A binder to this helix-hairpin-helix DNA-binding motif class 1 domain-containing protein from Balneolaceae faced a largely polar site. Acidic side chains lay among amides and basic residues, with little exposed hydrocarbon, so any polar group buried on binding needed a partner to replace its water.

Target sequence: MEVPKETASETEAEEVEPVSDIININTASLQQLQKLDGIGPAYAQRILDYREANDGFDSIDELVNVKGIGEKRLENIRPYIKLED

Starting antibody Fv: VH: QVQLVQSGAEVKKPGASVKVSCKASGYTVTDYTMHWVRQAPGQRLEWMGWIILGSGYARYSQKFQDRVTITRDTSTTTAYMELSSLRSEDTAVYYCALMPIDYDEGTLSIWGQGTMVTVSS VL: DIVMTQSPDSLAVSLGERATINCKSSQSVIWKSDGEDALAWYQQKPGQPPNLLIYWASTRASGVPDRFSGSGSGTDFTLTISSLQAEDVAVYYCHQSYKTPYTFGGGTKVEIK

Predicted starting complex, target first:
Amino acid sequence: MEVPKETASETEAEEVEPVSDIININTASLQQLQKLDGIGPAYAQRILDYREANDGFDSIDELVNVKGIGEKRLENIRPYIKLED
Amino acid sequence: QVQLVQSGAEVKKPGASVKVSCKASGYTVTDYTMHWVRQAPGQRLEWMGWIILGSGYARYSQKFQDRVTITRDTSTTTAYMELSSLRSEDTAVYYCALMPIDYDEGTLSIWGQGTMVTVSS
Amino acid sequence: DIVMTQSPDSLAVSLGERATINCKSSQSVIWKSDGEDALAWYQQKPGQPPNLLIYWASTRASGVPDRFSGSGSGTDFTLTISSLQAEDVAVYYCHQSYKTPYTFGGGTKVEIK
């Protein structure tokens, strides 16, 4: 099968969530960013826009420069994001 | 109402350093990013860098990266810009200015009064 | 770096007449996500810090008289003073906050004819 229905076992084993649940904000896609609680399509696109304009994030704290991401929203997502793999 | 008060004018010799302070009052520090902007006599404004006042994380213009340090002290609500290896072309008025976090206005809405730094041999 | 080019360098306008100042950026300063321009206008009088007039290209800052208006999008922007007053004698700057280093225009000195 295309993976996965069959190799689903393999891909599902590799899809074990623990480390892969932490999202790299410097490489994440629009879809991956939306997995973050409180980050819908609009906020995800704003993160991508900032990332493109500023050559990535050098600190997680820099997210407060993204429109609509204040300190409260940043603290809510901080445990689930990283800058590097 | 937020106010920014900067330290007084400075006269320096080439090769020295200067540290300009910017004290904020009437505000919540964590609501702003502070930027430093200078203006040489008769010239346009020039952005130097910013600091996120809540976390202390700073980012600098590449032009100043190796000579400028921006810091803050939350206990005194004061930020500092230190420029080292001064040259005569660093003669300028230095401003601190605030931009609200979350890009609320997307620009520098509150400015200090400016600090004149004169670099002369 | 995004170069901000203002024109004219100076202009003289009679009291009560319209003043028009142009700003062009070397690349677009528009956020794709919401179509807002990271473009501001500042007024600076001698011996004073800049004072915010307009942000997001066209939004008037609090306390700014309604004779000041901003327009344009992308790379071409205009500040208009619909009826010049004596207190409007100043240098005016455009400023982009889209991409670091955040850059200012060269300024436009407005004088009374």

Heavy and light chain residues carry the prefixes H: and L: and are numbered sequentially along each chain; unprefixed residues are the target's. Nothing was measured in the laboratory: every structure and effect came from computational prediction. Each candidate was compared with the template, the best design up to that point.

## Candidate 1

With H:Tyr103Gly and H:Gly106Met in CDR-H3, the complex was predicted to be tighter than with the starting design. The tyrosine's packing on Lys67 disappeared, but methionine reached Asn65, which glycine had not. L:Trp31 gained contact with Tyr50, and the backbones of L:Tyr98 and L:Thr100 bonded to Asn54, suggesting that the Fv had settled differently. This candidate became the template.

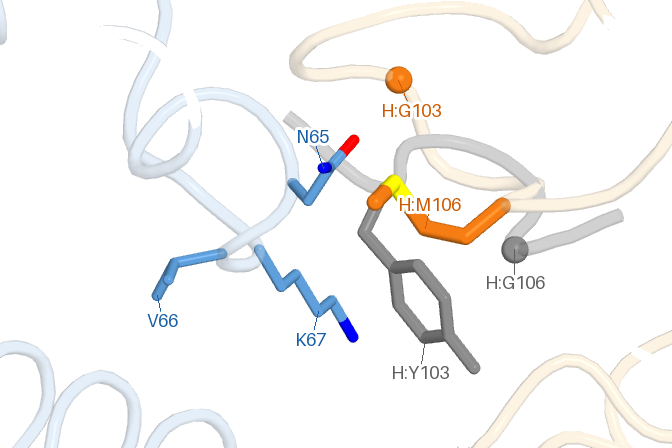
H:Gly106Met and H:Tyr103Gly near Asn65, Val66 and Lys67, with old side chains gray, new ones orange and target residues blue. Only one of the repeated predictions is pictured each time, with dashes for its possible hydrogen bonds; the description keeps to bonds found in a majority of the models.

## Candidate 2

The binder with L:Asp34Trp and L:Glu36Trp in CDR-L1 and L:Tyr98Leu in CDR-L3 was a far weaker predicted hit. No reliable binding mode emerged. The carboxylates had paired with Lys67, a role that bulky, neutral indoles could not fill, and the tyrosine had rested on Ala53.

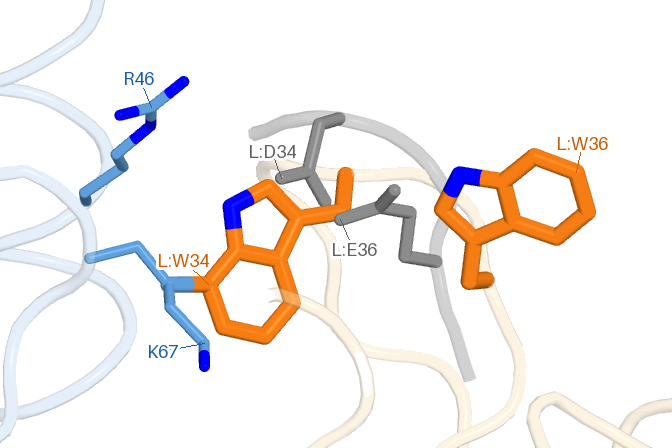
L:Asp34Trp and L:Glu36Trp beside Arg46 and Lys67.

## Candidate 3

Provided L:Ser33Ile and L:Tyr98Leu were present, the binder's hold was expected to loosen greatly. The complex could not be modelled with confidence. The CDR-L1 serine had fitted against Gln45 and Arg46 while hydrogen bonding to Asp49. Isoleucine may have crowded this polar niche, although L:Tyr98Leu, shared with the previous candidate, could also have been responsible.

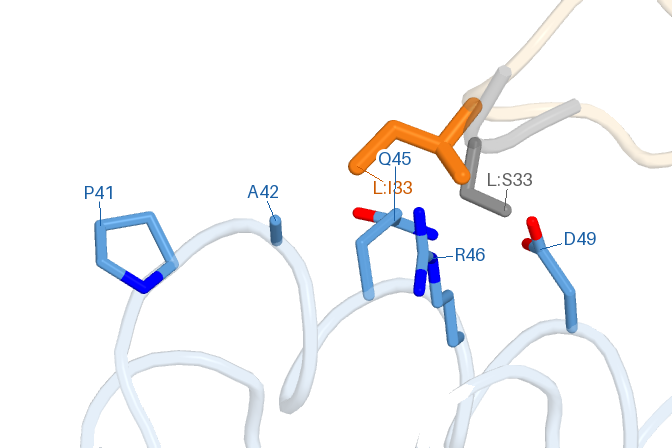
L:Ser33Ile among Pro41, Ala42, Gln45, Arg46 and Asp49.

## Candidate 4

Introducing H:Thr30Ile in CDR-H1 and L:Ser33Val gave looser predicted binding. Isoleucine only grazed Glu71, against which threonine had packed. Valine kept Gln45 but lost Arg46 and the hydrogen bonds to Asp49, and neighbouring L:Asp34 parted from Lys67. Both substitutions had placed plain hydrocarbon beside a carboxylate.

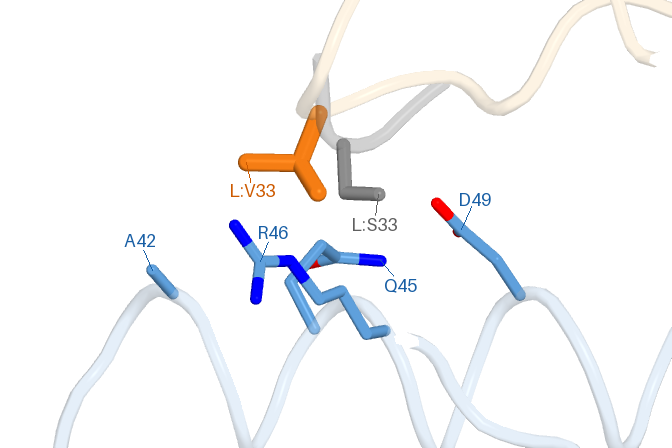
L:Ser33Val with Ala42, Gln45, Arg46 and Asp49.

## Candidate 5

The complex bearing H:Pro100Thr and H:Met106Gly in CDR-H3 was likely looser than the template's. Neither residue at H:100 touched the target steadily. Restoring glycine removed the packing on Asn65, and the L:Trp31–Tyr50 and L:Tyr98–Asn54 contacts vanished too. This supported a role for methionine, though losing proline might also have relaxed the loop.

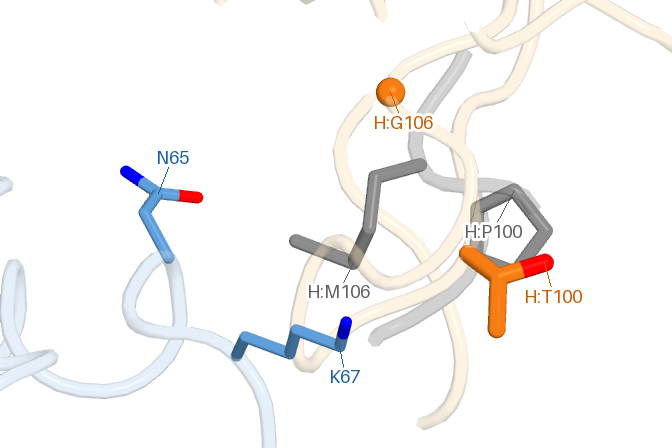
H:Met106Gly and H:Pro100Thr near Asn65 and Lys67.

## Candidate 6

The binder with H:Thr30Asn, H:Tyr57His in CDR-H2 and L:Thr100Val in CDR-L3 was a stronger predicted hit. Asparagine stayed against Glu71 and added a hydrogen bond, as an amide donor can with a carboxylate. Histidine preserved the packing on Asp58 and Ser59, and valine kept the backbone bond to Asn54. The new bond was a plausible but unisolated cause, and all three substitutions entered the template.

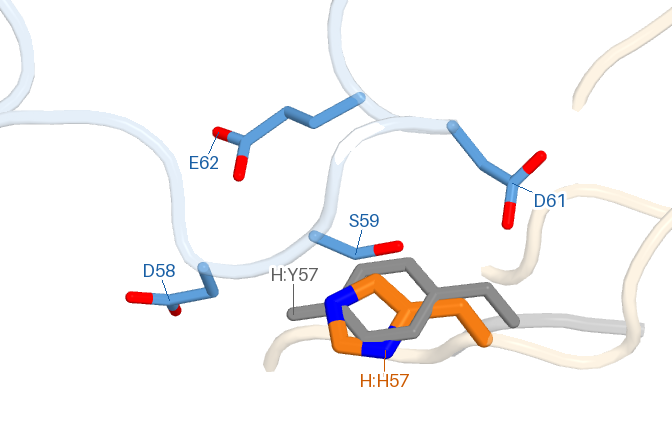
H:Tyr57His beside Asp58, Ser59, Asp61 and Glu62.

## Candidate 7

With H:Arg59Val in CDR-H2 and L:Glu36Lys, the hold was expected to slacken sharply. No dependable complex was found. Arginine had formed salt bridges with Asp58 and Glu62 and bonded to the Asn54 backbone, none of which a valine side chain could do. The charge reversal at L:36 probably added repulsion from Lys67.

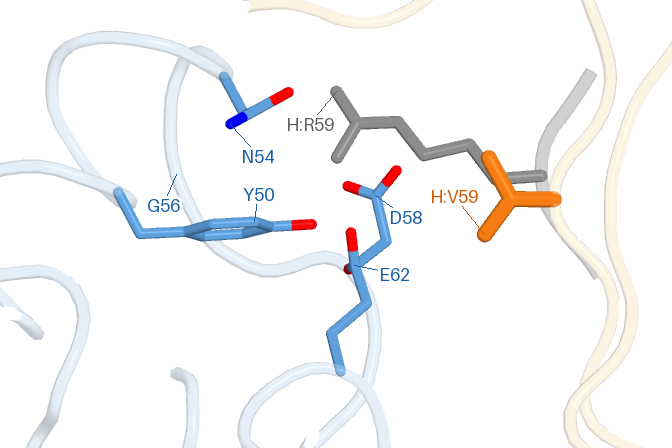
H:Arg59Val with Tyr50, Asn54, Gly56, Asp58 and Glu62.

## Candidate 8

Introducing H:Thr33Val in CDR-H1, H:Met106Asn and L:Trp31Tyr in CDR-L1 produced much looser predicted binding. Valine, like threonine, merely brushed Val64 and Asn65. Asparagine lost methionine's packing on Asn65 and Lys67, while tyrosine only skimmed Asp49, where tryptophan had covered Asp49, Tyr50 and Ala53. Both smaller side chains apparently left useful surface uncovered.

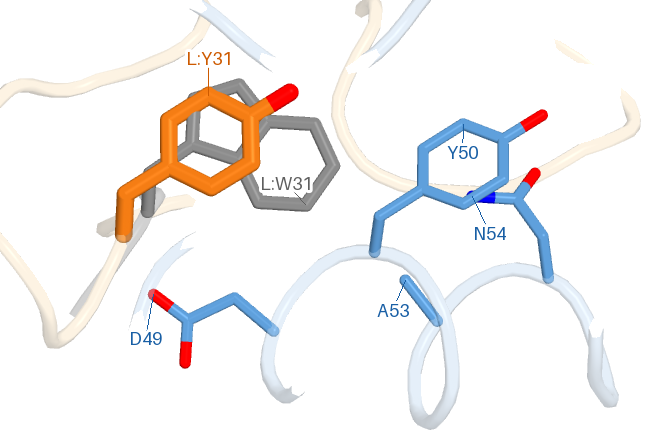
L:Trp31Tyr facing Asp49, Tyr50, Ala53 and Asn54.

## Candidate 9

The complex bearing H:Ser55Gly and H:Arg59Phe in CDR-H2, together with L:Tyr98Lys, was likely looser. Glycine traded serine's contact with Asp61 for a backbone bond to Glu71, and lysine preserved tyrosine's contacts. Phenylalanine lay against Glu62 but lacked arginine's salt bridges and bond to Asn54. The Fv shifted, and a new L:Lys99–Asp55 ion pair apparently could not compensate.

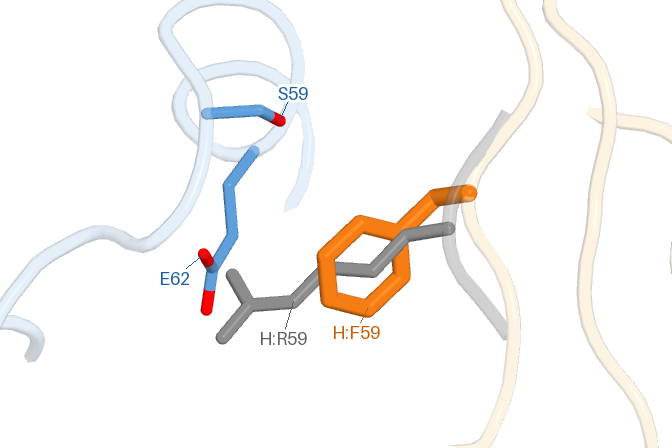
H:Arg59Phe near Ser59 and Glu62, with the old binder laid onto the new pose.

## Candidate 10

The binder with H:Trp50Leu and H:Ser55Asp in CDR-H2 was a far weaker predicted hit. Its placement on the target was uncertain. Tryptophan had packed on Glu62 and serine on Asp61, so the pair removed a broad ring and probably set like charges face to face.

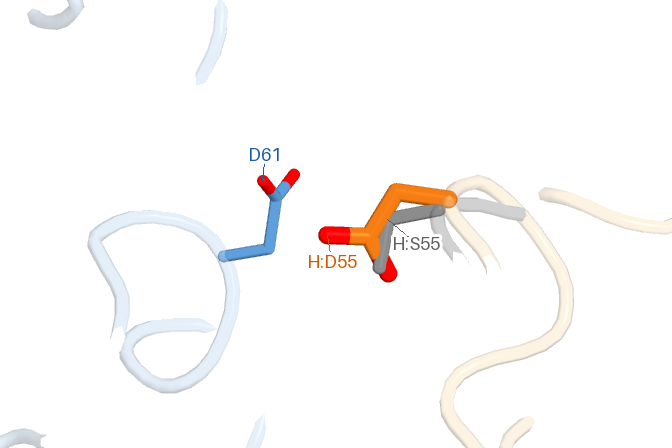
H:Ser55Asp beside Asp61.

## Candidate 11

Provided H:Met99Lys in CDR-H3 and L:Tyr102Trp in CDR-L3 were present, the hold was expected to tighten. Lysine donated a hydrogen bond to Asn65, where methionine had made no lasting contact, while tryptophan gave up tyrosine's faint touch on Tyr50. Elsewhere H:Ser55 bonded to Asp61, and L:Lys99 engaged Asp55 and the Ala53 backbone. These polar links may explain the gain, and both substitutions were carried forward.

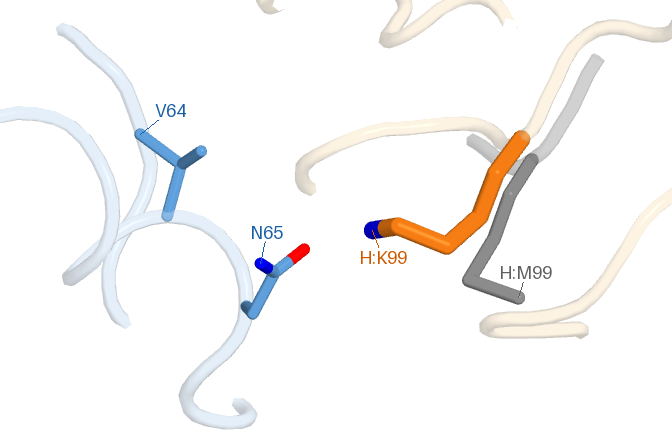
H:Met99Lys near Val64 and Asn65.

## Candidate 12

Introducing H:Asp31Gly in CDR-H1 and L:Lys32Ser in CDR-L1 gave looser predicted binding. Glycine came faintly into contact with Glu71, and serine bonded to Asp49, which lysine had only grazed. L:Lys99, however, lost its salt bridge with Asp55. The local contacts did not explain the decline; that more distant loss may have.

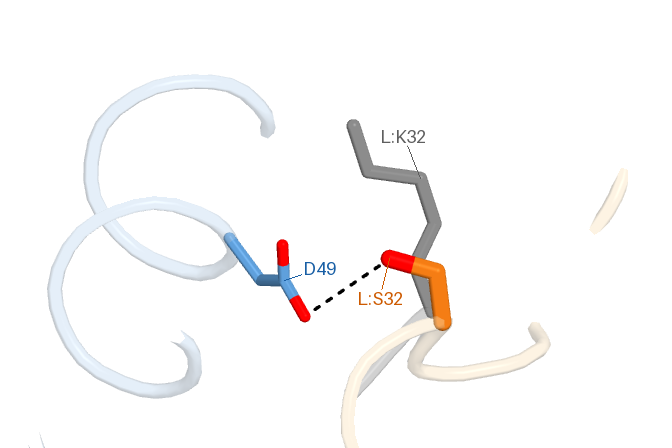
L:Lys32Ser beside Asp49.

## Candidate 13

The complex bearing H:Lys99His and L:Lys99Leu, in CDR-H3 and CDR-L3, was likely far looser. Histidine scarcely reached Asn65, and leucine merely packed on Ala53, without the backbone bond or the salt bridge to Asp55. Although H:Thr33 picked up a bond to Asn65, the lysines' reach and charge seemed hard to replace.

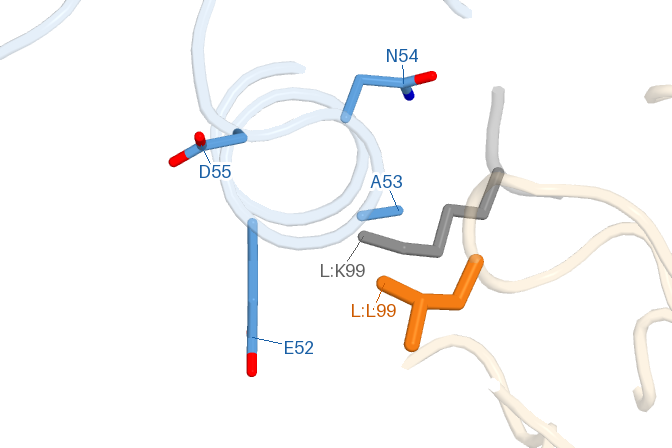
L:Lys99Leu with Glu52, Ala53, Asn54 and Asp55.

## Candidate 14

The binder with H:Ile52Pro in CDR-H2 and L:Ser33Ala was a predicted hit comparable to the template, which was retained. Proline kept Asp61 but released Val64, which H:Trp50 took up. Alanine lost the hydroxyl bond to Asp49 yet preserved the backbone bond and the packing on Gln45 and Arg46. Set beside the valine and isoleucine variants, this suggested that small size mattered more than the hydroxyl.

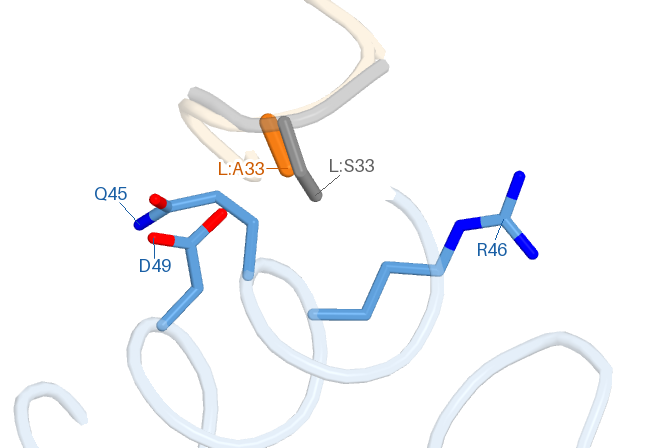
L:Ser33Ala with Gln45, Arg46 and Asp49.

## Candidate 15

With H:Arg59His and L:Trp31Lys, the hold was expected to weaken greatly. No credible arrangement of the partners emerged. Histidine, short and mostly neutral, was unlikely to bridge Asp58 and Glu62 as arginine had, and lysine lacked the flat face that tryptophan had laid across Asp49, Tyr50 and Ala53.

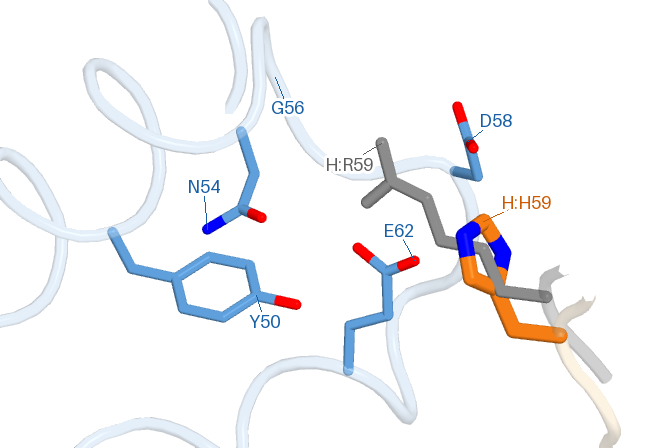
H:Arg59His with Tyr50, Asn54, Gly56, Asp58 and Glu62.

## The resulting design

Candidate 11 was the best overall, with a confidently modelled interface and far better predicted binding than the start. It carried H:Thr30Asn, H:Tyr57His, H:Met99Lys, H:Tyr103Gly, H:Gly106Met, L:Thr100Val and L:Tyr102Trp.

Final sequence: VH: QVQLVQSGAEVKKPGASVKVSCKASGYTVNDYTMHWVRQAPGQRLEWMGWIILGSGHARYSQKFQDRVTITRDTSTTTAYMELSSLRSEDTAVYYCALKPIDGDEMTLSIWGQGTMVTVSS VL: DIVMTQSPDSLAVSLGERATINCKSSQSVIWKSDGEDALAWYQQKPGQPPNLLIYWASTRASGVPDRFSGSGSGTDFTLTISSLQAEDVAVYYCHQSYKVPWTFGGGTKVEIK

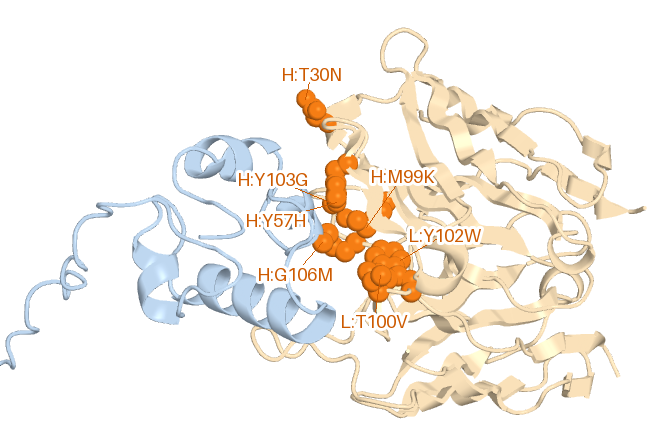
The whole final complex, with the target pale blue, the binder pale orange and side chains that differ from the start as orange spheres.

## What the target wanted

Because substitutions came in groups, each single preference remained an inference. The predictions favored long, positive side chains at H:59 for Asp58 and Glu62, at L:99 for Asp55, and at H:99 for Asn65. They favored carboxylates at L:34 and L:36, which faced Arg46 and Lys67 in the final model, and neutral hydrogen-bond donors at H:30 and H:55 for Glu71 and Asp61.

Packing was best served by tryptophan at L:31, across the helix bearing Asp49, Tyr50 and Ala53, tryptophan at H:50 against Glu62, and methionine at H:106 along Asn65 and Lys67. Position L:33 suited a small residue, serine or alanine.

The predictions disfavored branched hydrocarbon at L:33, shrinking the large packing residues, removing a charge from its partner, and placing like charges opposite Asp61 or Lys67.